# Reading a predicted interface: a minibinder on a Thermus DUF3234 protein

Target, a DUF3234 domain-containing protein from Thermus: MAPDLSGTWYVLEGDPGEHLVVEALGERLSGIWTSRELAEAFLAHHPHLGMRVSALESRALKEAYLRALGMLQVEAVMVDYRPGTHRAQVARVKDLLEEVRRA

Starting binder, a 78-residue minibinder: MLRRRRFLVRRGGKSRTVTADIPEEVVDYEVGIAKIVNSNEYSLLIRYRLGDTEEINVDGFTSDDDAWDEVEEIEEDQ

This is the structural model for those sequences.
């Protein structure tokens, strides 16, 4: 049951090159949300992040994001994480990059 | 079907019980403390595979006043 990431990706951006980084279990994760509302809900719970929601509507923007995550040593993303639901699927940056390049 | 699992999380002399609903067919999972590096907020994170998918369960992130550094699973007799 892989997450459906064919549509627009919503991600968190701060200053240039700055994205959400979560460290756990010896690796780094960031986030992808499938709606602006979900991404904004995450920011509402974390107002001191100093970030904003950015919409990645094109293959080029998605690829740029995934490469930026590589520069931050982020290897995975949480998909549609919401504090109230507690569960999220994980997608691997390497796998997503392959999928985006084939589209 | 989900099965509720319980964990004890600690920092110093303080502790808290956290629960997570994990699919019953999952027999192996990893548990640890997650940290949002950008804001120094912490949570319990549980990671497992379900078929070909990888999932996490996260108990929300809290401020560094409640920064947890130990976790263990609590088992109850059936």

Everything here, structures and outcomes alike, is computed: each verdict is a structure prediction model's opinion of the interface, not a bench measurement. Whether any of these designs really binds is unknown.

## The site and the starting contacts

The binder lays strands 3, 4 and 5 against the target. Binder Lys35 and Val37 pair backbone to backbone with target Glu23 and Val21. On the other side, binder Glu54, Ile56 and Val58 pair the same way with target Val90, Ala88 and His86.

Side chains fill in the rest. Binder Ile56 sits on target Met78, Ala88 and Val90, while binder Phe61 covers Val22, His46 and Tyr81. Charge matters too: binder Arg47 forms a salt bridge with target Glu27, binder Glu54 with Arg92, and binder Glu55 with Arg87. Binder Glu41 hydrogen-bonds to target His46, and binder Tyr48 to Arg87.

Each round below swaps one or more binder residues in the current lead, and the result is judged against that lead.

## Strand 4 and the paired backbone

Round 1 brings E41H and Y48E. The complex between the target and this variant is predicted to bind about as tightly as the current lead, so the lead stays. At position 41, on strand 4, Glu both hydrogen-bonds to target His46 and packs against it; His keeps only the packing. At 48, Tyr's hydrogen bond to target Arg87 becomes a salt bridge from Glu, a natural match of opposite charges. Binder Asn38 also loses its side-chain hydrogen bonds to the backbone of target His19 and Val21. One plausible reading is that the losses and the new salt bridge roughly cancel.

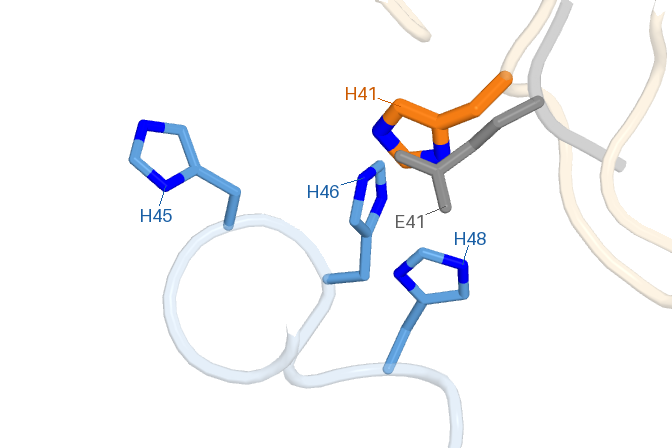
Close-up of E41H, with the old side chain in gray, the new one in orange, and target His45, His46 and His48 in blue. Only one of the repeated predictions is pictured each time, with dashes for its possible hydrogen bonds; some don't hold up in repeat predictions, and the text doesn't count them.

Round 2 pairs K35P with F61Y. E41 and Y48 are back to their original residues here. Predicted binding, variant vs. the current lead: a large advantage to the lead, which stays. Lys35 sits mid-strand and pairs its backbone with target Glu23; Phe61, in the loop after strand 5, covers target Val22, His46 and Tyr81. In the variant, the model can't place either new residue reliably against the target. Proline has no backbone N-H to offer, so it is probably a poor fit for a paired strand, but F61Y came along and its share can't be separated.

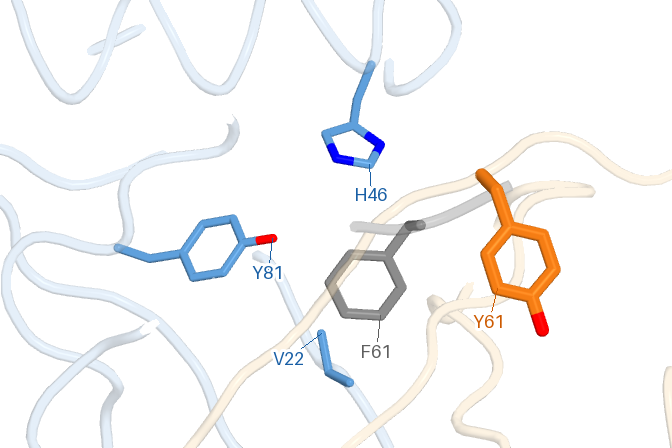
Close-up of F61Y, with target Val22, His46 and Tyr81.

## The loops at 59 and 39

Round 3 is a single swap, D59S. With it, the overall complex is predicted to be more tightly bound, and D59S carries forward into the lead. Position 59 is in the loop leaving strand 5, and both Asp and Ser only graze target His86. Around it, the backbone of binder Val58 gains a hydrogen bond to target Tyr81, while Glu55 loses its packing on Gln89 and Phe61 its packing on Val22. That is a mixed ledger, and the contacts don't really explain the gain.

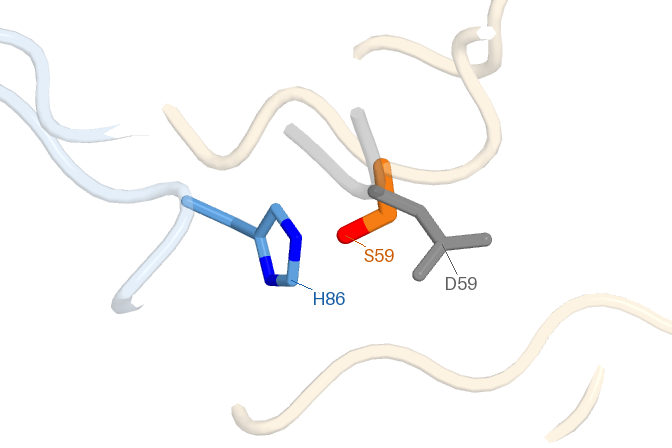
Close-up of D59S, with target His86.

Round 4 combines N57S with S59D, the second putting Asp back at 59. Predicted annotation: affinity-reducing, so the lead keeps Asn57 and Ser59. Asn57, near the end of strand 5, packs against target His86 and Arg87; Ser is smaller and merely brushes both. That lost contact may contribute, but reversing D59S could account for the drop by itself, and the two aren't separated.

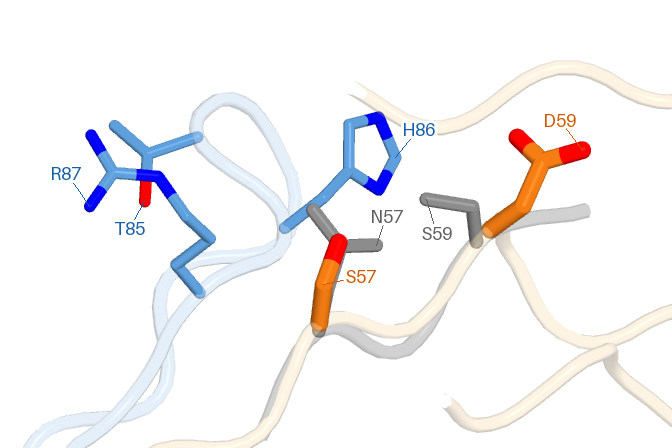
Close-up of N57S and S59D, with target Thr85, His86 and Arg87.

Round 5 is S39T alone. The complex with this variant is predicted to bind about as tightly as the current lead, which is unchanged. Ser39, in the loop between strands 3 and 4, lightly touches target His48 and Leu49; Thr touches only Leu49. Nearby, binder Asn38 drops its hydrogen bonds to the target backbone at His19 and Val21, while binder Ile36 picks up packing on Leu20. Ser and Thr are both small and hydroxyl-bearing, which probably explains why so little changes.

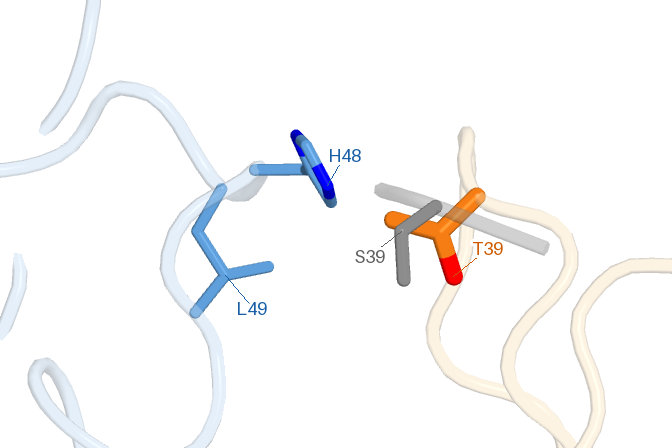
Close-up of S39T, with target His48 and Leu49.

## Strands 4 and 5 across the target edge

Round 6 makes L2K and I56V. Predicted binding, variant vs. the current lead: close to a tie, and the lead stays. Leu2, on strand 1, only grazes target Arg87, and Lys puts a second positive charge near it. Ile56, in the middle of strand 5, packs against target Met78, Ala88 and Val90; Val gives up the Ala88 packing but keeps the backbone pairing there. Val is a slightly smaller nonpolar side chain, so this greasy spot likely tolerates it.

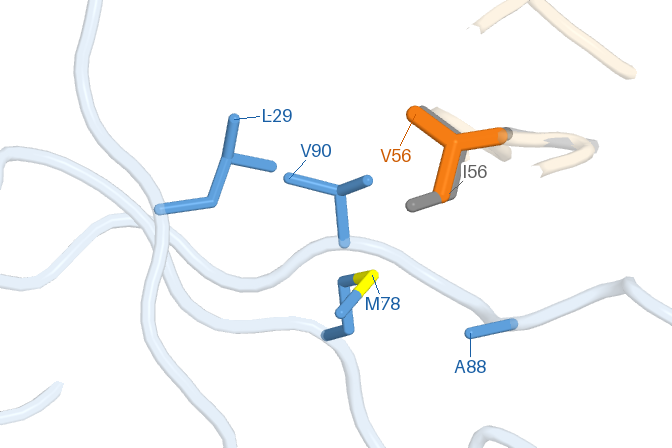
Close-up of I56V, with target Leu29, Met78, Ala88 and Val90.

Round 7 swaps in E41Q, Y48E and T53S. With all three, the overall complex is predicted to be more loosely bound, so none is kept. Gln41 retains both the hydrogen bond and the packing on target His46, and Glu48 again forms a salt bridge with Arg87. Thr53, on strand 5, had a light touch on target Gln89 that Ser loses. Asn38's hydrogen bonds to the target disappear as well. The key contacts at 41 and 48 survive, so the map offers no clear reason for the drop.

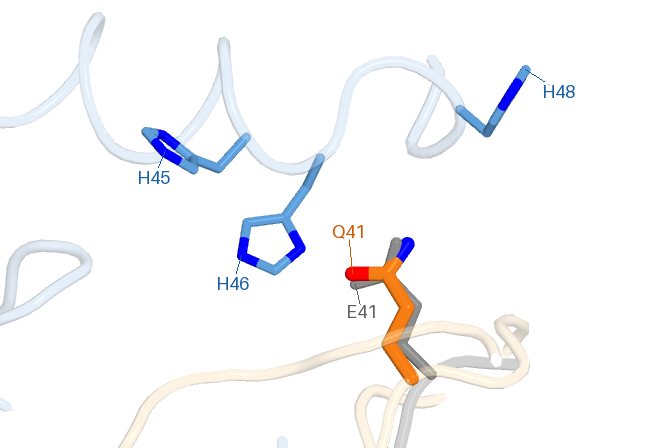
Close-up of E41Q, with target His45, His46 and His48.

Round 8 makes E41D, Y48H and S59T. Predicted annotation: strongly affinity-reducing, and the lead is untouched. Asp41 still hydrogen-bonds to and packs against target His46, and Thr59 grazes His86 much as Ser did. The visible change is at 48, where His has no lasting contact with the target and Tyr's hydrogen bond to Arg87 is gone. Losing that polar partner for a charged residue may be part of the problem, though three swaps are tangled together.

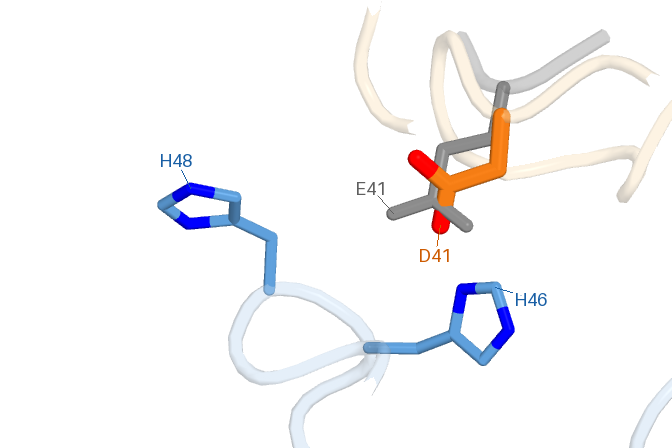
Close-up of E41D, with target His46 and His48.

Round 9 takes A34L, R47Y and Y48I together. The complex with this variant is predicted to bind far less tightly than the current lead, which stays. Leu34, on strand 3, does gain packing on target Val22 and Ala24. On strand 4, however, Tyr47 keeps Arg's packing on target Leu25 but not its salt bridge with Glu27, and Ile48 makes no lasting contact where Tyr held Arg87. Tyr and Ile are uncharged, so leaving Glu27 and Arg87 without these partners is a likely cost, whichever swap matters most.

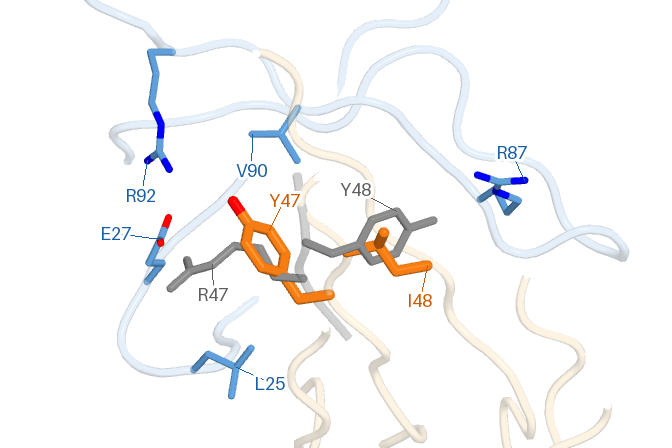
Close-up of R47Y and Y48I, with target Leu25, Glu27, Arg87, Val90 and Arg92.

Round 10 brings E41T, I56L and V58S. Predicted binding, variant vs. the current lead: a large advantage to the lead, so all three are dropped. Thr41 only grazes target His46, with the hydrogen bond gone. Leu56 keeps all of Ile's contacts and adds Tyr81. Ser58 still packs against Tyr81 and pairs with His86, but the backbone hydrogen bond to Tyr81 is lost. A polar Ser is probably a weaker partner for an aromatic ring than Val, yet the drop can't be pinned on any one swap.

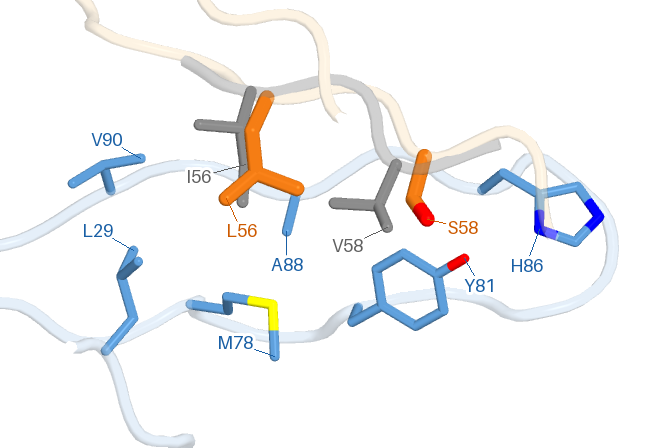
Close-up of I56L and V58S, with target Leu29, Met78, Tyr81, His86, Ala88 and Val90.

Round 11 tests E41D by itself. With this swap, the overall complex is predicted to be more loosely bound, and Glu41 stays in the lead. Oddly, Asp keeps the packing and hydrogen bond to target His46 and adds a hydrogen bond to His48. Binder Phe61 even regains its packing on Val22. On the debit side, Asn38 loses its target contacts, as it also did in the S39T tie. The contacts don't explain this one.

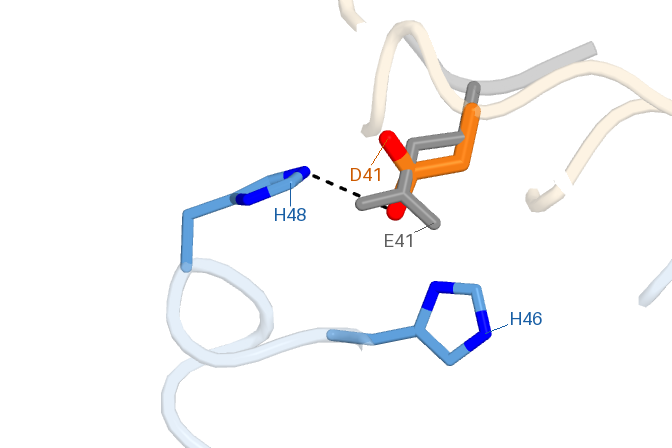
Close-up of E41D, with target His46 and His48.

## Position 60 and the His86 turn

Round 12 makes I56V and G60D. Predicted annotation for the pair: affinity-enhancing, and both swaps carry forward. Val56 keeps Ile's packing on target Met78, Ala88 and Val90. Gly60 makes no lasting contact in the previous lead, whereas Asp60 hydrogen-bonds to the backbone of target Gly84 and to His86, and also packs against His86. A polar, acidic side chain plausibly suits that histidine. The new contacts are mostly at 60, but the pair was never split, so neither swap can claim the gain.

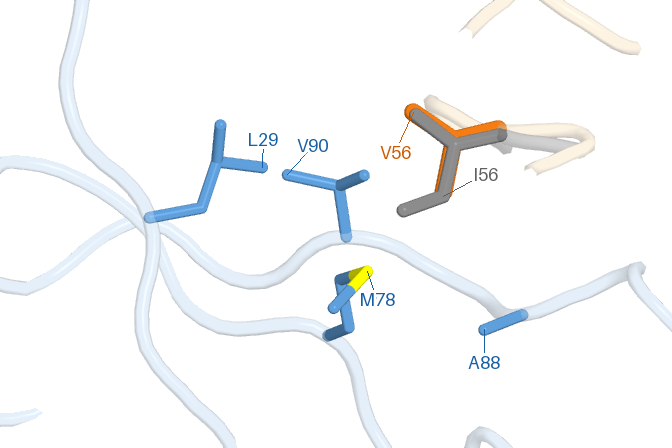
Close-up of I56V, with target Leu29, Met78, Ala88 and Val90.

Round 13 puts N57T and D77E into this new lead. The complex is predicted to bind far less tightly, and the lead stays. Asn57 now only brushes target His86 and Arg87, and Thr does the same. Position 77, near the binder's C-terminus, has no lasting target contact with either acid. The one listed loss is the backbone hydrogen bond from binder Ser59 to target Tyr81, which seems too little to explain so large a drop.

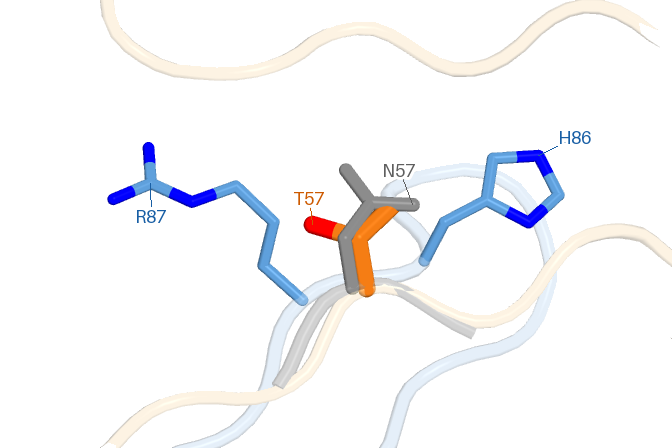
Close-up of N57T, with target His86 and Arg87.

## Around Arg87

Round 14 makes L2H, G32W and E55Y. Predicted binding, variant vs. the current lead: a large advantage to the lead. His2 grazes target Arg87 just as Leu did. Trp32, on strand 3, gains packing on target Ala24 and Leu25, but binder Glu30 and Leu45 each lose a contact in that area. On strand 5, Tyr55 packs against Arg87 and Gln89 but can't form Glu's salt bridge with Arg87. That lost charge pairing is a reasonable suspect, not an isolated one.

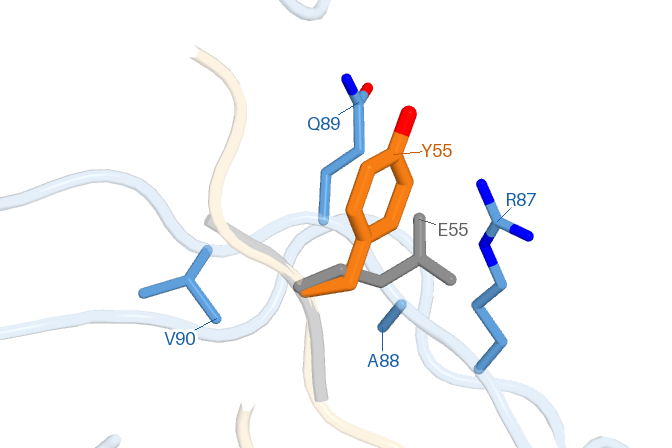
Close-up of E55Y, with target Arg87, Ala88, Gln89 and Val90.

Round 15 returns to N57T, this time with E76A. With both, the overall complex is predicted to be more loosely bound, and the lead stays. Thr57 brushes target His86 and Arg87 as Asn does, and position 76 has no lasting target contact before or after. Binder Tyr48 regains its hydrogen bond to Arg87, but Ser59 loses its backbone bond to Tyr81, and Asp60 its bond to the backbone of Gly84. Those lost polar contacts may outweigh the gain.

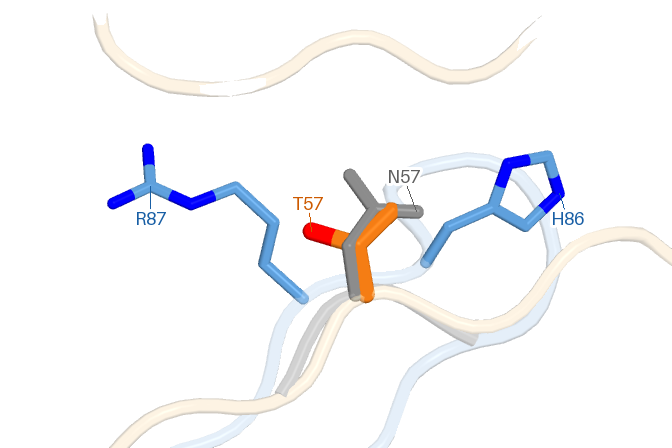
Close-up of N57T, with target His86 and Arg87.

## Position 41 and the Leu49 patch

Round 16 makes S15T, E41L and A67P. Predicted annotation: affinity-enhancing, and all three carry forward. Positions 15 and 67 make no lasting target contact in either version. At 41, Leu gives up Glu's hydrogen bond to target His46 but still packs against it and reaches Leu49 too. A nonpolar side chain suits a leucine neighbor, so this is the likeliest contribution at the interface, though the other two swaps could still matter through the binder's own fold.

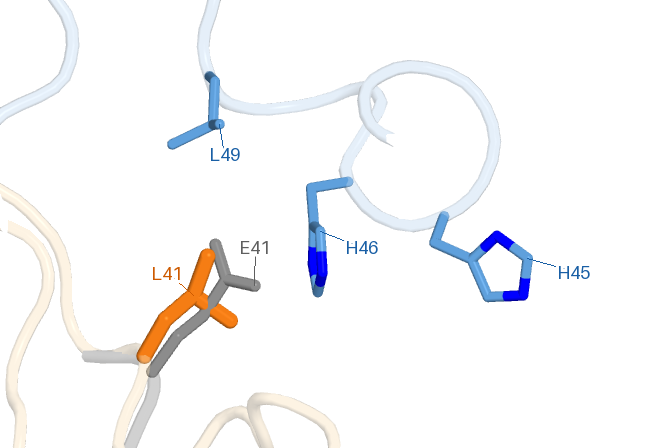
Close-up of E41L, with target His45, His46 and Leu49.

Round 17 takes I36M, Y48Q and E54M. The complex with this variant is predicted to bind far less tightly than the current lead, and the binder settles differently on the target. Met36, on strand 3, adds His46 and Leu49 to Ile's packing on target Leu20. Gln48 loses even Tyr's light touch on Arg87. Met54 keeps the backbone pairing and packing at Val90, but an uncharged side chain can't hold Glu's salt bridge with Arg92, a probable cost among several changes.

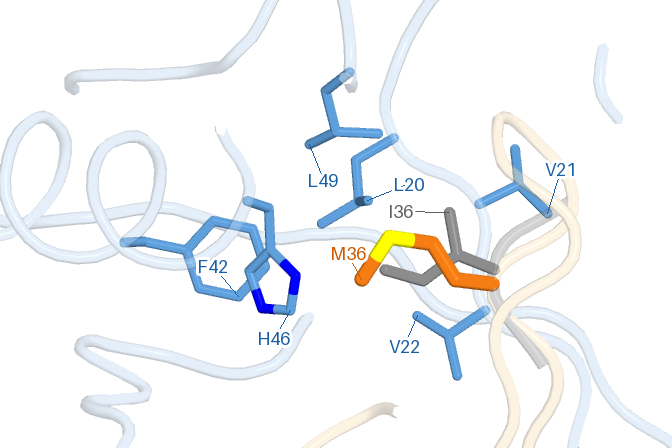
Close-up of I36M, with target Leu20, Val21, Val22, Phe42, His46 and Leu49.

## Position 57 again

Round 18 repeats N57T with D77E, now in the lead carrying Leu41. Predicted binding, variant vs. the current lead: advantage to the lead. Asn57 packs against target His86 in this lead, and Thr only grazes it and Arg87. Asp60 also loses its hydrogen bond to the backbone of Gly84, while Glu55 gains packing on Gln89. Thr's weaker hold on His86 may contribute; position 77 again has no lasting contact.

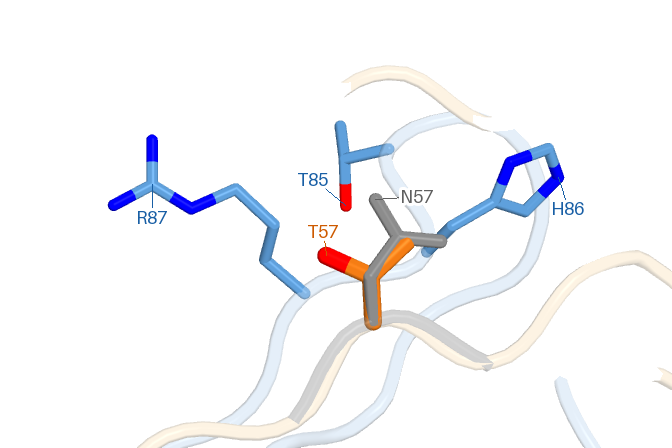
Close-up of N57T, with target Thr85, His86 and Arg87.

The best design overall is therefore the lead formed in round 16. It differs from the start by S15T, E41L, I56V, D59S, G60D and A67P, and is predicted to bind far more tightly than the start.

Final design: MLRRRRFLVRRGGKTRTVTADIPEEVVDYEVGIAKIVNSNLYSLLIRYRLGDTEEVNVSDFTSDDDPWDEVEEIEEDQ

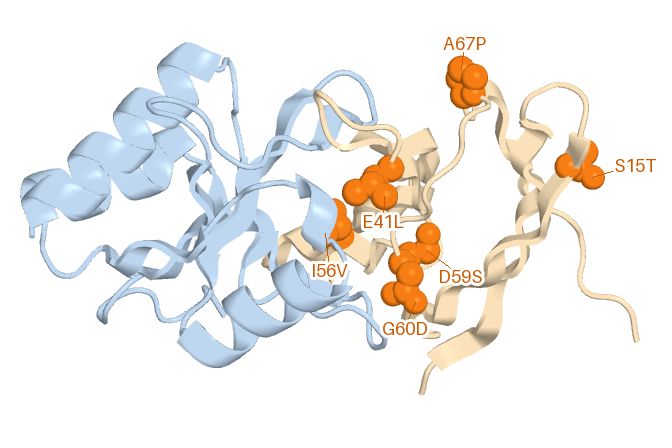
The whole final complex, with the target in pale blue, the binder in pale orange, and side chains that differ from the start as orange spheres.

## What this target wants from a binder

The predictions favor a strand-paired binder whose charges answer the target's. Keep Glu at 54 for Arg92, Glu at 55 for Arg87, and Arg at 47 for Glu27. Every variant that removed one of these was predicted far worse, though always alongside other swaps. At 48, Tyr or Glu can engage Arg87; His, Ile and Gln lost it, each in a group predicted far worse.

In the middle of strand 5, position 56 wants a nonpolar side chain, and Val serves about as well as Ile. Keep Val at 58, facing Tyr81, since Ser appeared only in a poor group. Position 41 does best with Leu, which reaches both His46 and Leu49. Asp there was predicted worse even alone, despite good-looking contacts.

At the turn, Ser is favored over Asp at 59, the clearest single-swap gain. Asp at 60 finds partners in His86 and Gly84, though it was tested only with I56V. Keep Asn at 57: Thr was predicted worse all three times, always with a swap far from the interface. Avoid proline at 35, in the paired strand, with the caveat that F61Y accompanied it.

Finally, don't just count contacts. Asn38's hydrogen bonds vanished in ties, losses and one gain alike, so they are a poor guide to the predicted outcome.